Q: What is the target, and where does the binder sit?

A: It is a bacterial winged helix-turn-helix domain-containing protein, possibly just one domain of it. The binder, a nanobody, sits on a mostly helical surface with contributions from loops and a strand. All structures and binding effects here are computed, not measured.

Q: Here is the target: MDLTYMEYELLRYFIEHQGRVWSREQLLAKVWGYDYFGGARTVDVHVRRLRAKLGGERASWITTVRSVGYRFG

And the starting nanobody: EVQLQASGGGLVQAGGSLRLSCAASGRTSSILYMAWFRQAPGKEREFVTAIIWVLGRTSYTDSVKGRFTISRDNAKNTVYLEMNSLKPEDTAVYYCATLTPSNLGSPRRPENYQYWGQGTQVTVSS

A model of the two together, with the target as the first chain:
């Protein structure tokens, strides 16, 4: 499975914090850093790419928590 | 469910090398971690190493760092443990195990793993 650097870092962060619900803004800060000026939609794009690359039942590992953000598990 | 078959154990002199294999079958898409644990006679199972299956990210217990290497072959659903510079204290039954995402716990704790192989004996003579 070929992940970009940021896709790898996002998935690793999710795996290391299973069950925690993260807002897009929290994930942006934790994974991209406080100095990142891109918008929170960056997180949405990366989650979509991760789901596609994980495929099958693994795509469901990342759960969208409507109006809040994302959770692993 | 996942089935695990560990193999590759044996008798080796101190300083020698062995390579263990753990082949997974069944619902392998559910695997988050693959890990090796070991159990010496009269002792509890202890963590040796783990790999995050989809990332290839590894971790090791301190006593094996620099001597043991875990790797994966995704096409064969198999992990390997390359053990070098073996010491008598490495003598144990080595078990492979899998952890699925439904667990919320450390990959270093054996109680968090759902599926276990039968183990393979490694004996290091002095």
């Amino acid at each position: 499975m070929d992940l970009t650097y940021m896709e790898y870092e996002l998935l690793r962060y999710f795996i290391e914090h299973q069950g925690r619900v993260w807002s897009r803004e929290q994930l942006l800060a934790k994974v991209w850093g406080y100095d990142y000026f891109g918008g929170a939609r960056t997180v949405d794009v990366h989650v979509r790419r991760l789901r596609a690359k994980l495929g099958g039942e693994r795509a469901s590992w990342i759960t969208t928590v409507r109006s809040v953000g994302y959770r692993f598990g | 469910e996942v089935q695990l078959q560990a193999s590759g154990g044996g008798l080796v002199q101190a300083g020698g090398s062995l390579r263990l294999s753990c082949a997974a079958s069944g619902r392998t898409s559910s695997i988050l971690y693959m890990a090796w644990f070991r159990q010496a006679p009269g002792k509890e199972r202890e963590f040796v190493t783990a790999i995050i299956w989809v990332l290839g990210r590894t971790s090791y217990t301190d006593s094996v760092k620099g001597r043991f290497t875990i790797s994966r072959d995704n096409a064969k659903n198999t992990v390997y443990l390359e053990m070098n510079s073996l010491k008598p204290e490495d003598t144990a039954v080595y078990y492979c195990a899998t952890l699925t995402p439904s667990n919320l716990g450390s990959p270093r704790r054996p109680e968090n793993y759902q599926y276990w192989g039968q183990g393979t004996q490694v004996t290091v003579s002095s």

How do they meet?

A: Numbering runs sequentially along each chain, without an antibody scheme. The binder's L32, Y33, I52, V54, L55 and P101 cover a largely hydrophobic patch around the target's I15 and W61. Binder R27 and R57 form salt bridges with target E57 and E16, respectively.

Q: Call the best design so far the template. What does N to T at position 103, in CDR3, do?

A: This candidate ranks higher and becomes the template. N103 only grazes the target's Q18, and T103 has no steady contact here, so the contacts don't explain the gain.

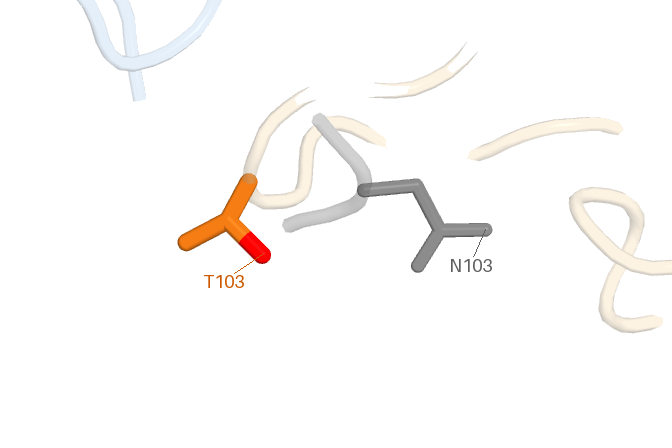
N to T at position 103, with the old binder laid onto the new pose: old side chain gray, new orange, and target residues blue, though none is close enough to draw here. Dashes in these pictures mark polar contacts in a single prediction; the discussion ignores those that don't recur across predictions.

Q: And N to S at position 112, also in CDR3?

A: The swap is predicted to be tolerated, ranking about the same, and the template stays. Neither side chain keeps contact with the target.

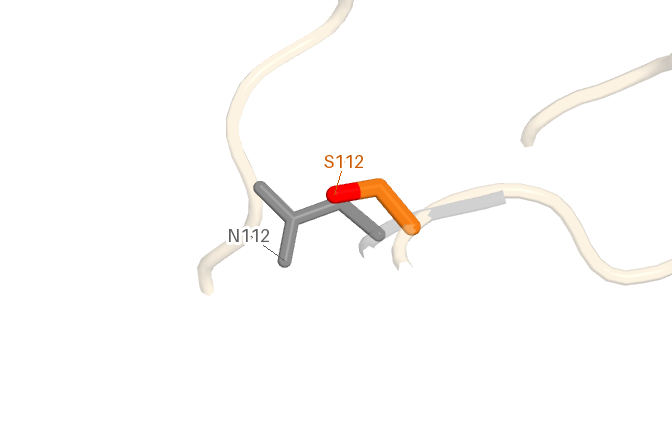
N to S at position 112, with no target residue near enough to draw.

Q: What about L to M at position 32, R to N at 57 and S to N at 102 together?

A: That candidate ranks far lower. In the template, L32 lies against target I15, W61 and F72, R57 pairs with target E16, and S102 makes a backbone hydrogen bond to target Q18. With all three CDRs altered, the binder cannot be placed reliably, and no single swap can be blamed.

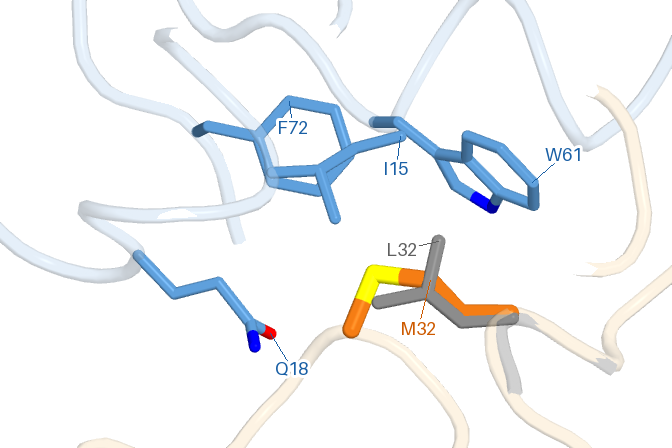
L to M at position 32, with target I15, Q18, W61 and F72.

Q: How does L to V at position 55, in CDR2, fare?

A: It is predicted to be severely damaging. L55 nestles among the target's helical Y8, L11, R12 and I15. The variant has no dependable pose, but the shorter, beta-branched valine probably fits that surface poorly.

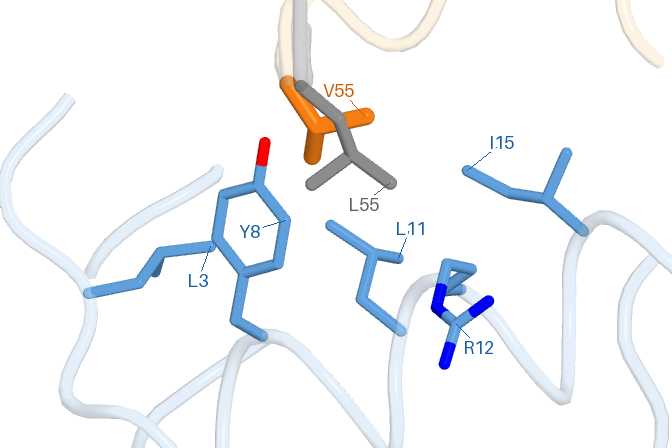
L to V at position 55, with target L3, Y8, L11, R12 and I15.

Q: And I to M at position 52, in the same loop?

A: Much weaker binding is predicted. I52 rests on target I15, whereas the methionine candidate's placement is uncertain. A flexible chain may be a poor substitute for isoleucine's compact shape.

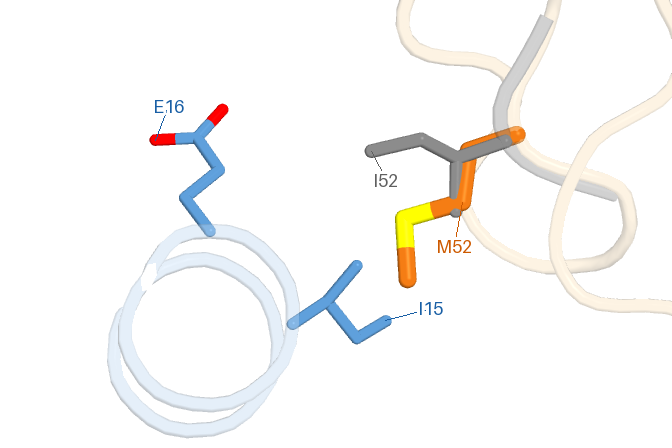
I to M at position 52, laid onto the earlier design's pose, with target I15 and E16.

Q: What happens with T to L at position 100, in CDR3?

A: It ranks far lower. Neither residue steadily touches the target, so the contacts offer no explanation. Leucine might disturb the loop's shape.

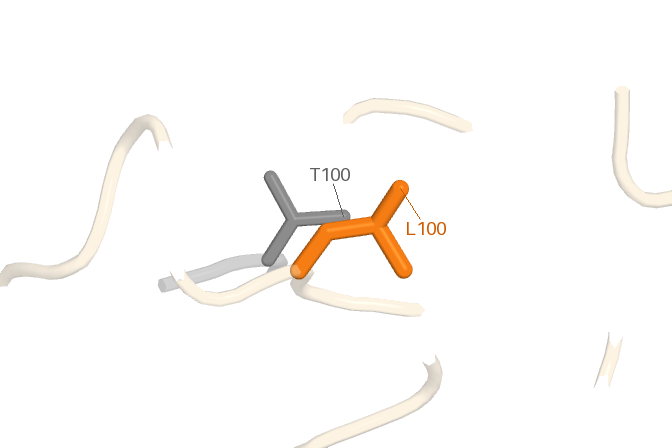
T to L at position 100, with no target residue within drawing range.

Q: Suppose Y to Q at position 33, I to N at 52 and G to S at 105 come together?

A: The combination is predicted to be highly damaging. Y33 and I52 both lean on target I15, while G105 brushes target Q18, and no reliable pose emerges after the swaps. Polar amides plausibly cover I15 badly, though the effects cannot be separated.

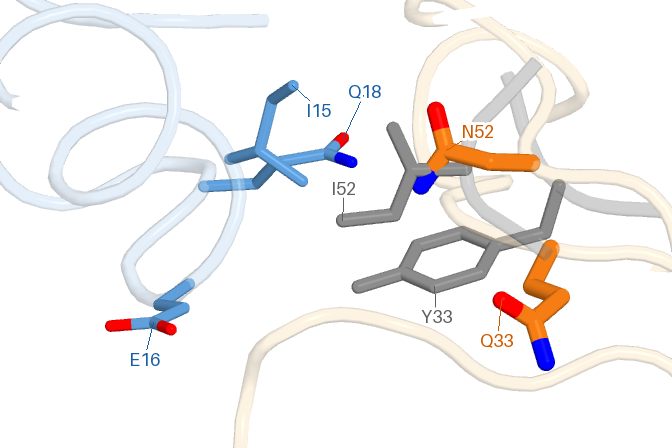
Y to Q at position 33 and I to N at 52, with target I15, E16 and Q18.

Q: What about Y to R at position 33 alone, in CDR1?

A: This candidate is predicted to bind more weakly. Tyrosine presses on target I15, but arginine only skims I15 and Q18. Binder P101 and T103 gain backbone hydrogen bonds to Q18, which apparently don't repay the lost aromatic packing.

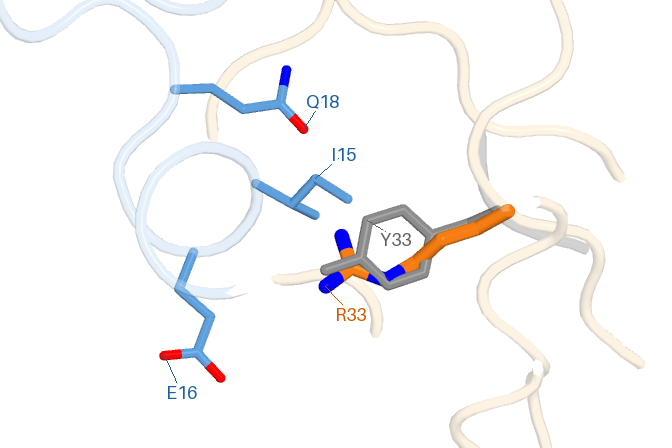
Y to R at position 33, with target I15, E16 and Q18.

Q: And W to M at position 53, in CDR2?

A: The swap is predicted to be advantageous, and M53 joins T103 in the template. Tryptophan scarcely reaches target R58, and methionine has no lasting contact. The contacts leave the gain unexplained, although less bulk may help the loop settle.

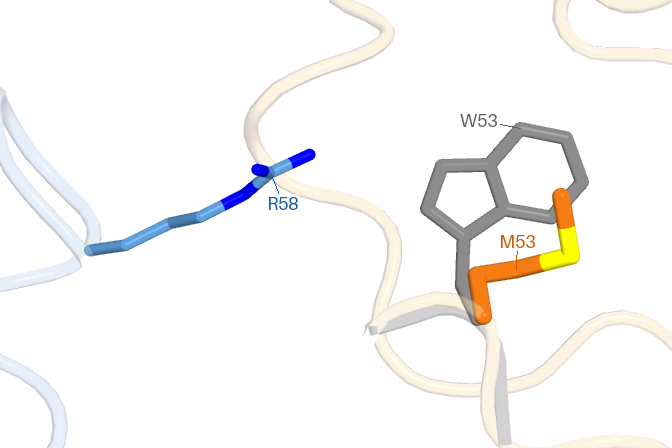
W to M at position 53, with target R58.

Q: How does P to K at position 101, in CDR3, compare?

A: It ranks far below the new template. Proline sits against the target's aromatic W61 and F72, while the lysine candidate finds no convincing pose. A flexible, charged side chain probably sacrifices both ring packing and loop rigidity.

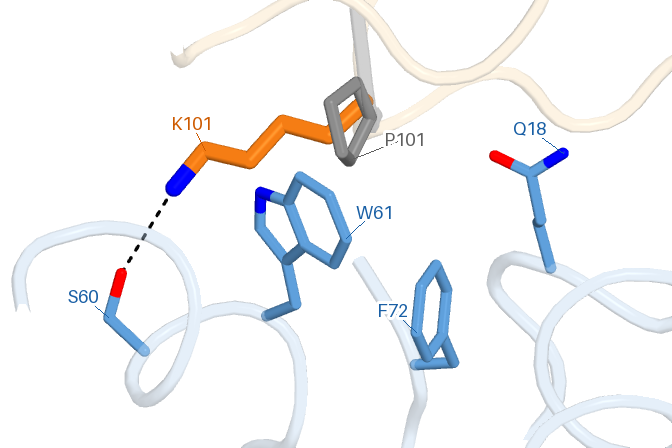
P to K at position 101, with target Q18, S60, W61 and F72.

Q: What does I to L at position 52 do?

A: It is predicted to bind much more weakly. Leucine still meets target I15, but its neighbours shift: V54 loses target M1, L55 loses I15, and R57 picks up target Y8. Alongside the methionine result, this suggests that isoleucine's shape matters beyond its hydrophobicity.

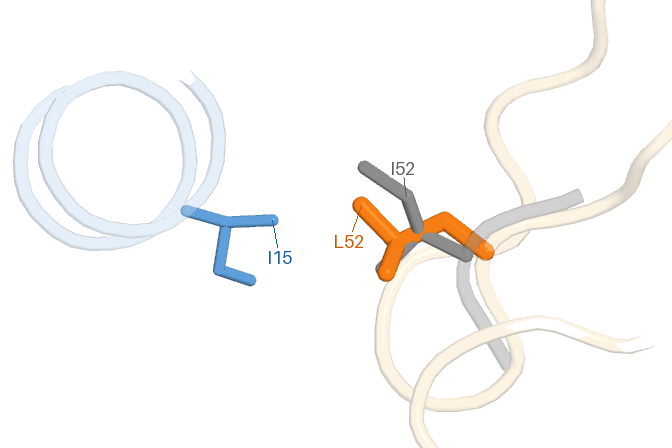
I to L at position 52, with target I15.

Q: And Y to R at position 33, now with M53 present?

A: Again it ranks lower. Arginine now hydrogen-bonds to target Q18, and P101 and T103 gain backbone bonds there too. Tyrosine's packing on target I15 is gone, however, and seems to be worth more.

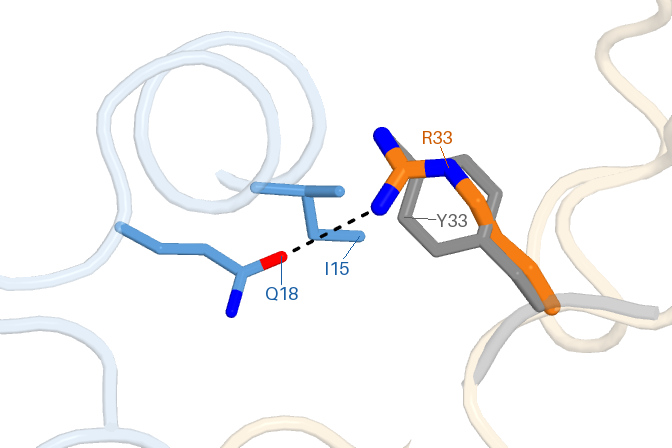
Y to R at position 33, with target I15 and Q18.

Q: What about M to W at position 53, V to I at 54 and L to I at 55?

A: Together they are predicted to be strongly damaging. W53 again grazes target R58, and I54 keeps valine's contacts with target M1, R58 and W61. I55 holds target Y8 and R12 but loses L11 and I15. Beta-branching at 55 may hurt, as with valine, but this candidate also undoes a favorable swap, so the cause isn't isolated.

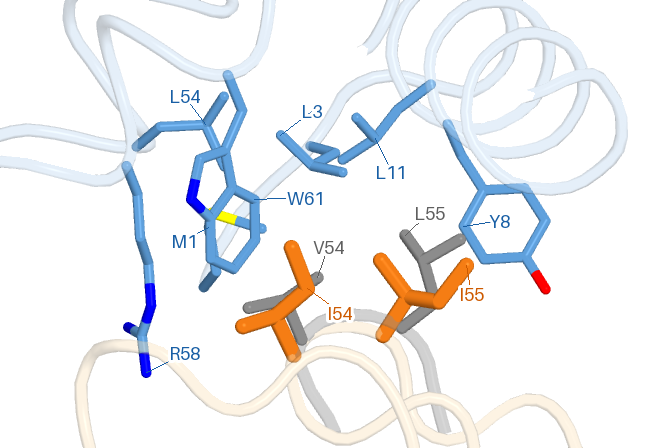
V to I at position 54 and L to I at 55, with target residues including M1, Y8, L11, R58 and W61.

Q: And L to M at position 55 by itself?

A: It ranks far lower. Methionine retains target Y8, L11 and R12 but loses I15. That loss may not be the whole explanation, since leucine's forked tip could simply fit this helix better.

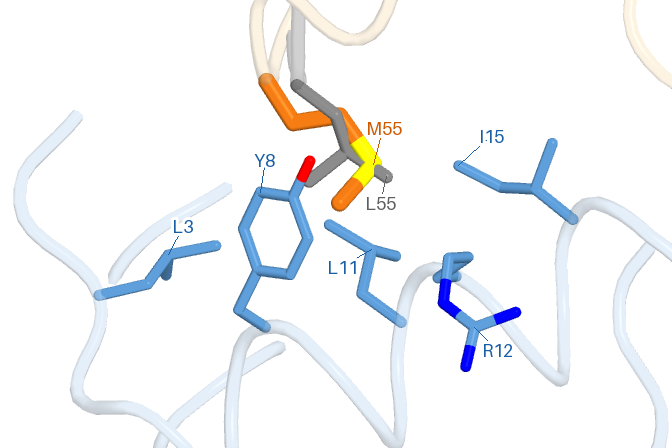
L to M at position 55, with target L3, Y8, L11, R12 and I15.

Q: How does G to L at position 105, in CDR3, fare?

A: The prediction is much weaker binding. Both residues merely brush target Q18, so the contacts don't account for it. The loop may need glycine's small size or backbone freedom.

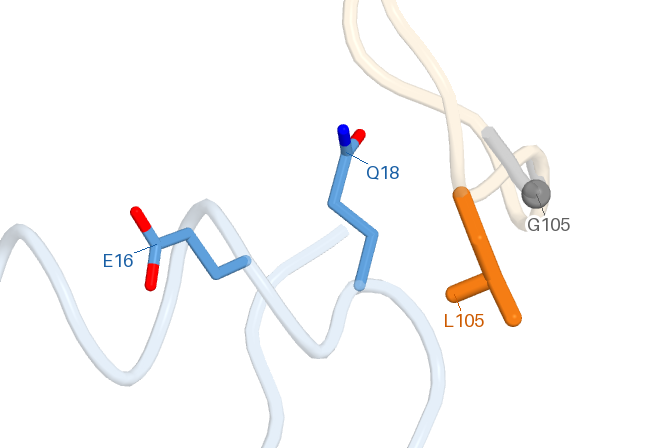
G to L at position 105, with target E16 and Q18.

Q: What about R to H at position 57, L to Q at 99 and N to S at 112?

A: This candidate is predicted to bind more tightly, and all three swaps enter the template. In CDR2, H57 still rests on target R12, giving up the salt bridge to E16 but no longer holding arginine's positive charge beside R12. In CDR3, Q99 hydrogen-bonds to target Q18, which leucine hardly reaches, while S112 has no steady contact.

Charge relief and the new bond may both help, though neither is isolated. The gain comes even though S29 loses its hydrogen bond to target E57 and L55 loses target I15.

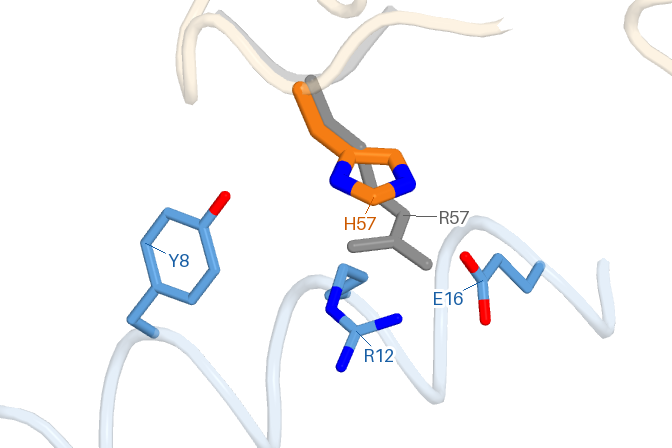
R to H at position 57, with target Y8, R12 and E16.

Q: And S to Y at position 29, S to L at 102 and T to S at 103?

A: That set ranks far lower. In CDR1, Y29 keeps the backbone bond to target R58 and adds packing on E57, while binder L55 regains target I15. But L102 loses serine's backbone bond to target Q18, and S103 only grazes Q18, whereas this template's T103 lies against target G19. The CDR3 losses may dominate, although the swaps aren't separated.

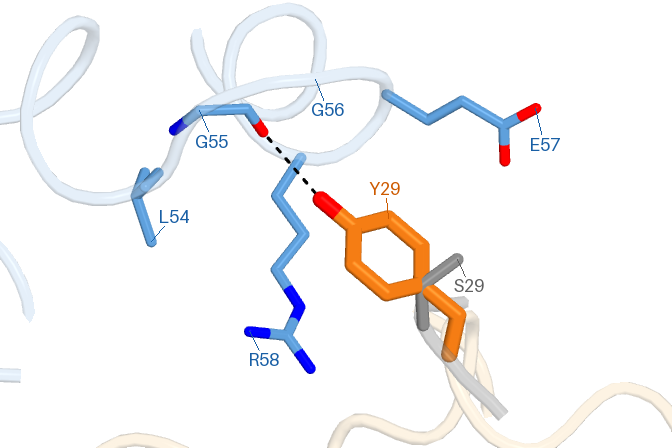
S to Y at position 29, with target L54, G55, G56, E57 and R58.

Q: Which design is best overall?

A: The template carrying M53, H57, Q99, T103 and S112 ranks far higher than the start, with a confidently predicted interface. Its sequence is: EVQLQASGGGLVQAGGSLRLSCAASGRTSSILYMAWFRQAPGKEREFVTAIIMVLGHTSYTDSVKGRFTISRDNAKNTVYLEMNSLKPEDTAVYYCATQTPSTLGSPRRPESYQYWGQGTQVTVSS

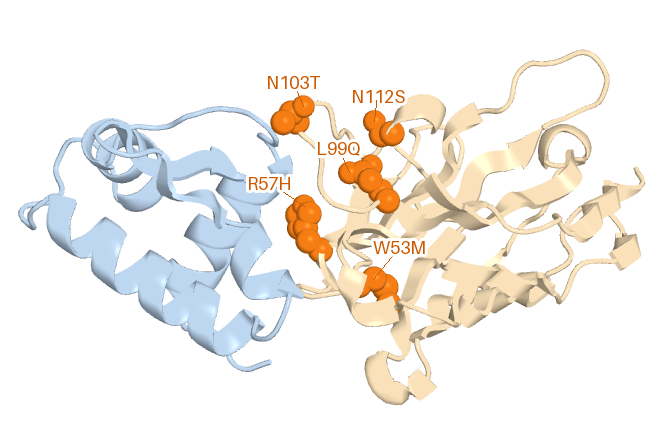
The whole final complex, with the target pale blue, the binder pale orange and side chains that differ from the start as orange spheres.

Q: So what does this target want from a binder?

A: The predictions favor closely fitted hydrophobic side chains: binder L32, Y33 and I52 over target I15, V54 and P101 against target W61, and L55 among target Y8, L11 and R12. Shape appears crucial, with isoleucine preferred at 52, leucine at 55 and proline at 101.

Around that core, the favored design pairs R27 with target E57, sets H57 beside target R12, and hydrogen-bonds to target Q18 through Q99 and S102. Methionine at 53 and threonine at 103 are favored for less evident reasons.

The predictions argue against putting charged residues at 33 or 101, trading core packing for hydrogen bonds, or placing leucine at 100 or 105, even though those positions hardly meet the target.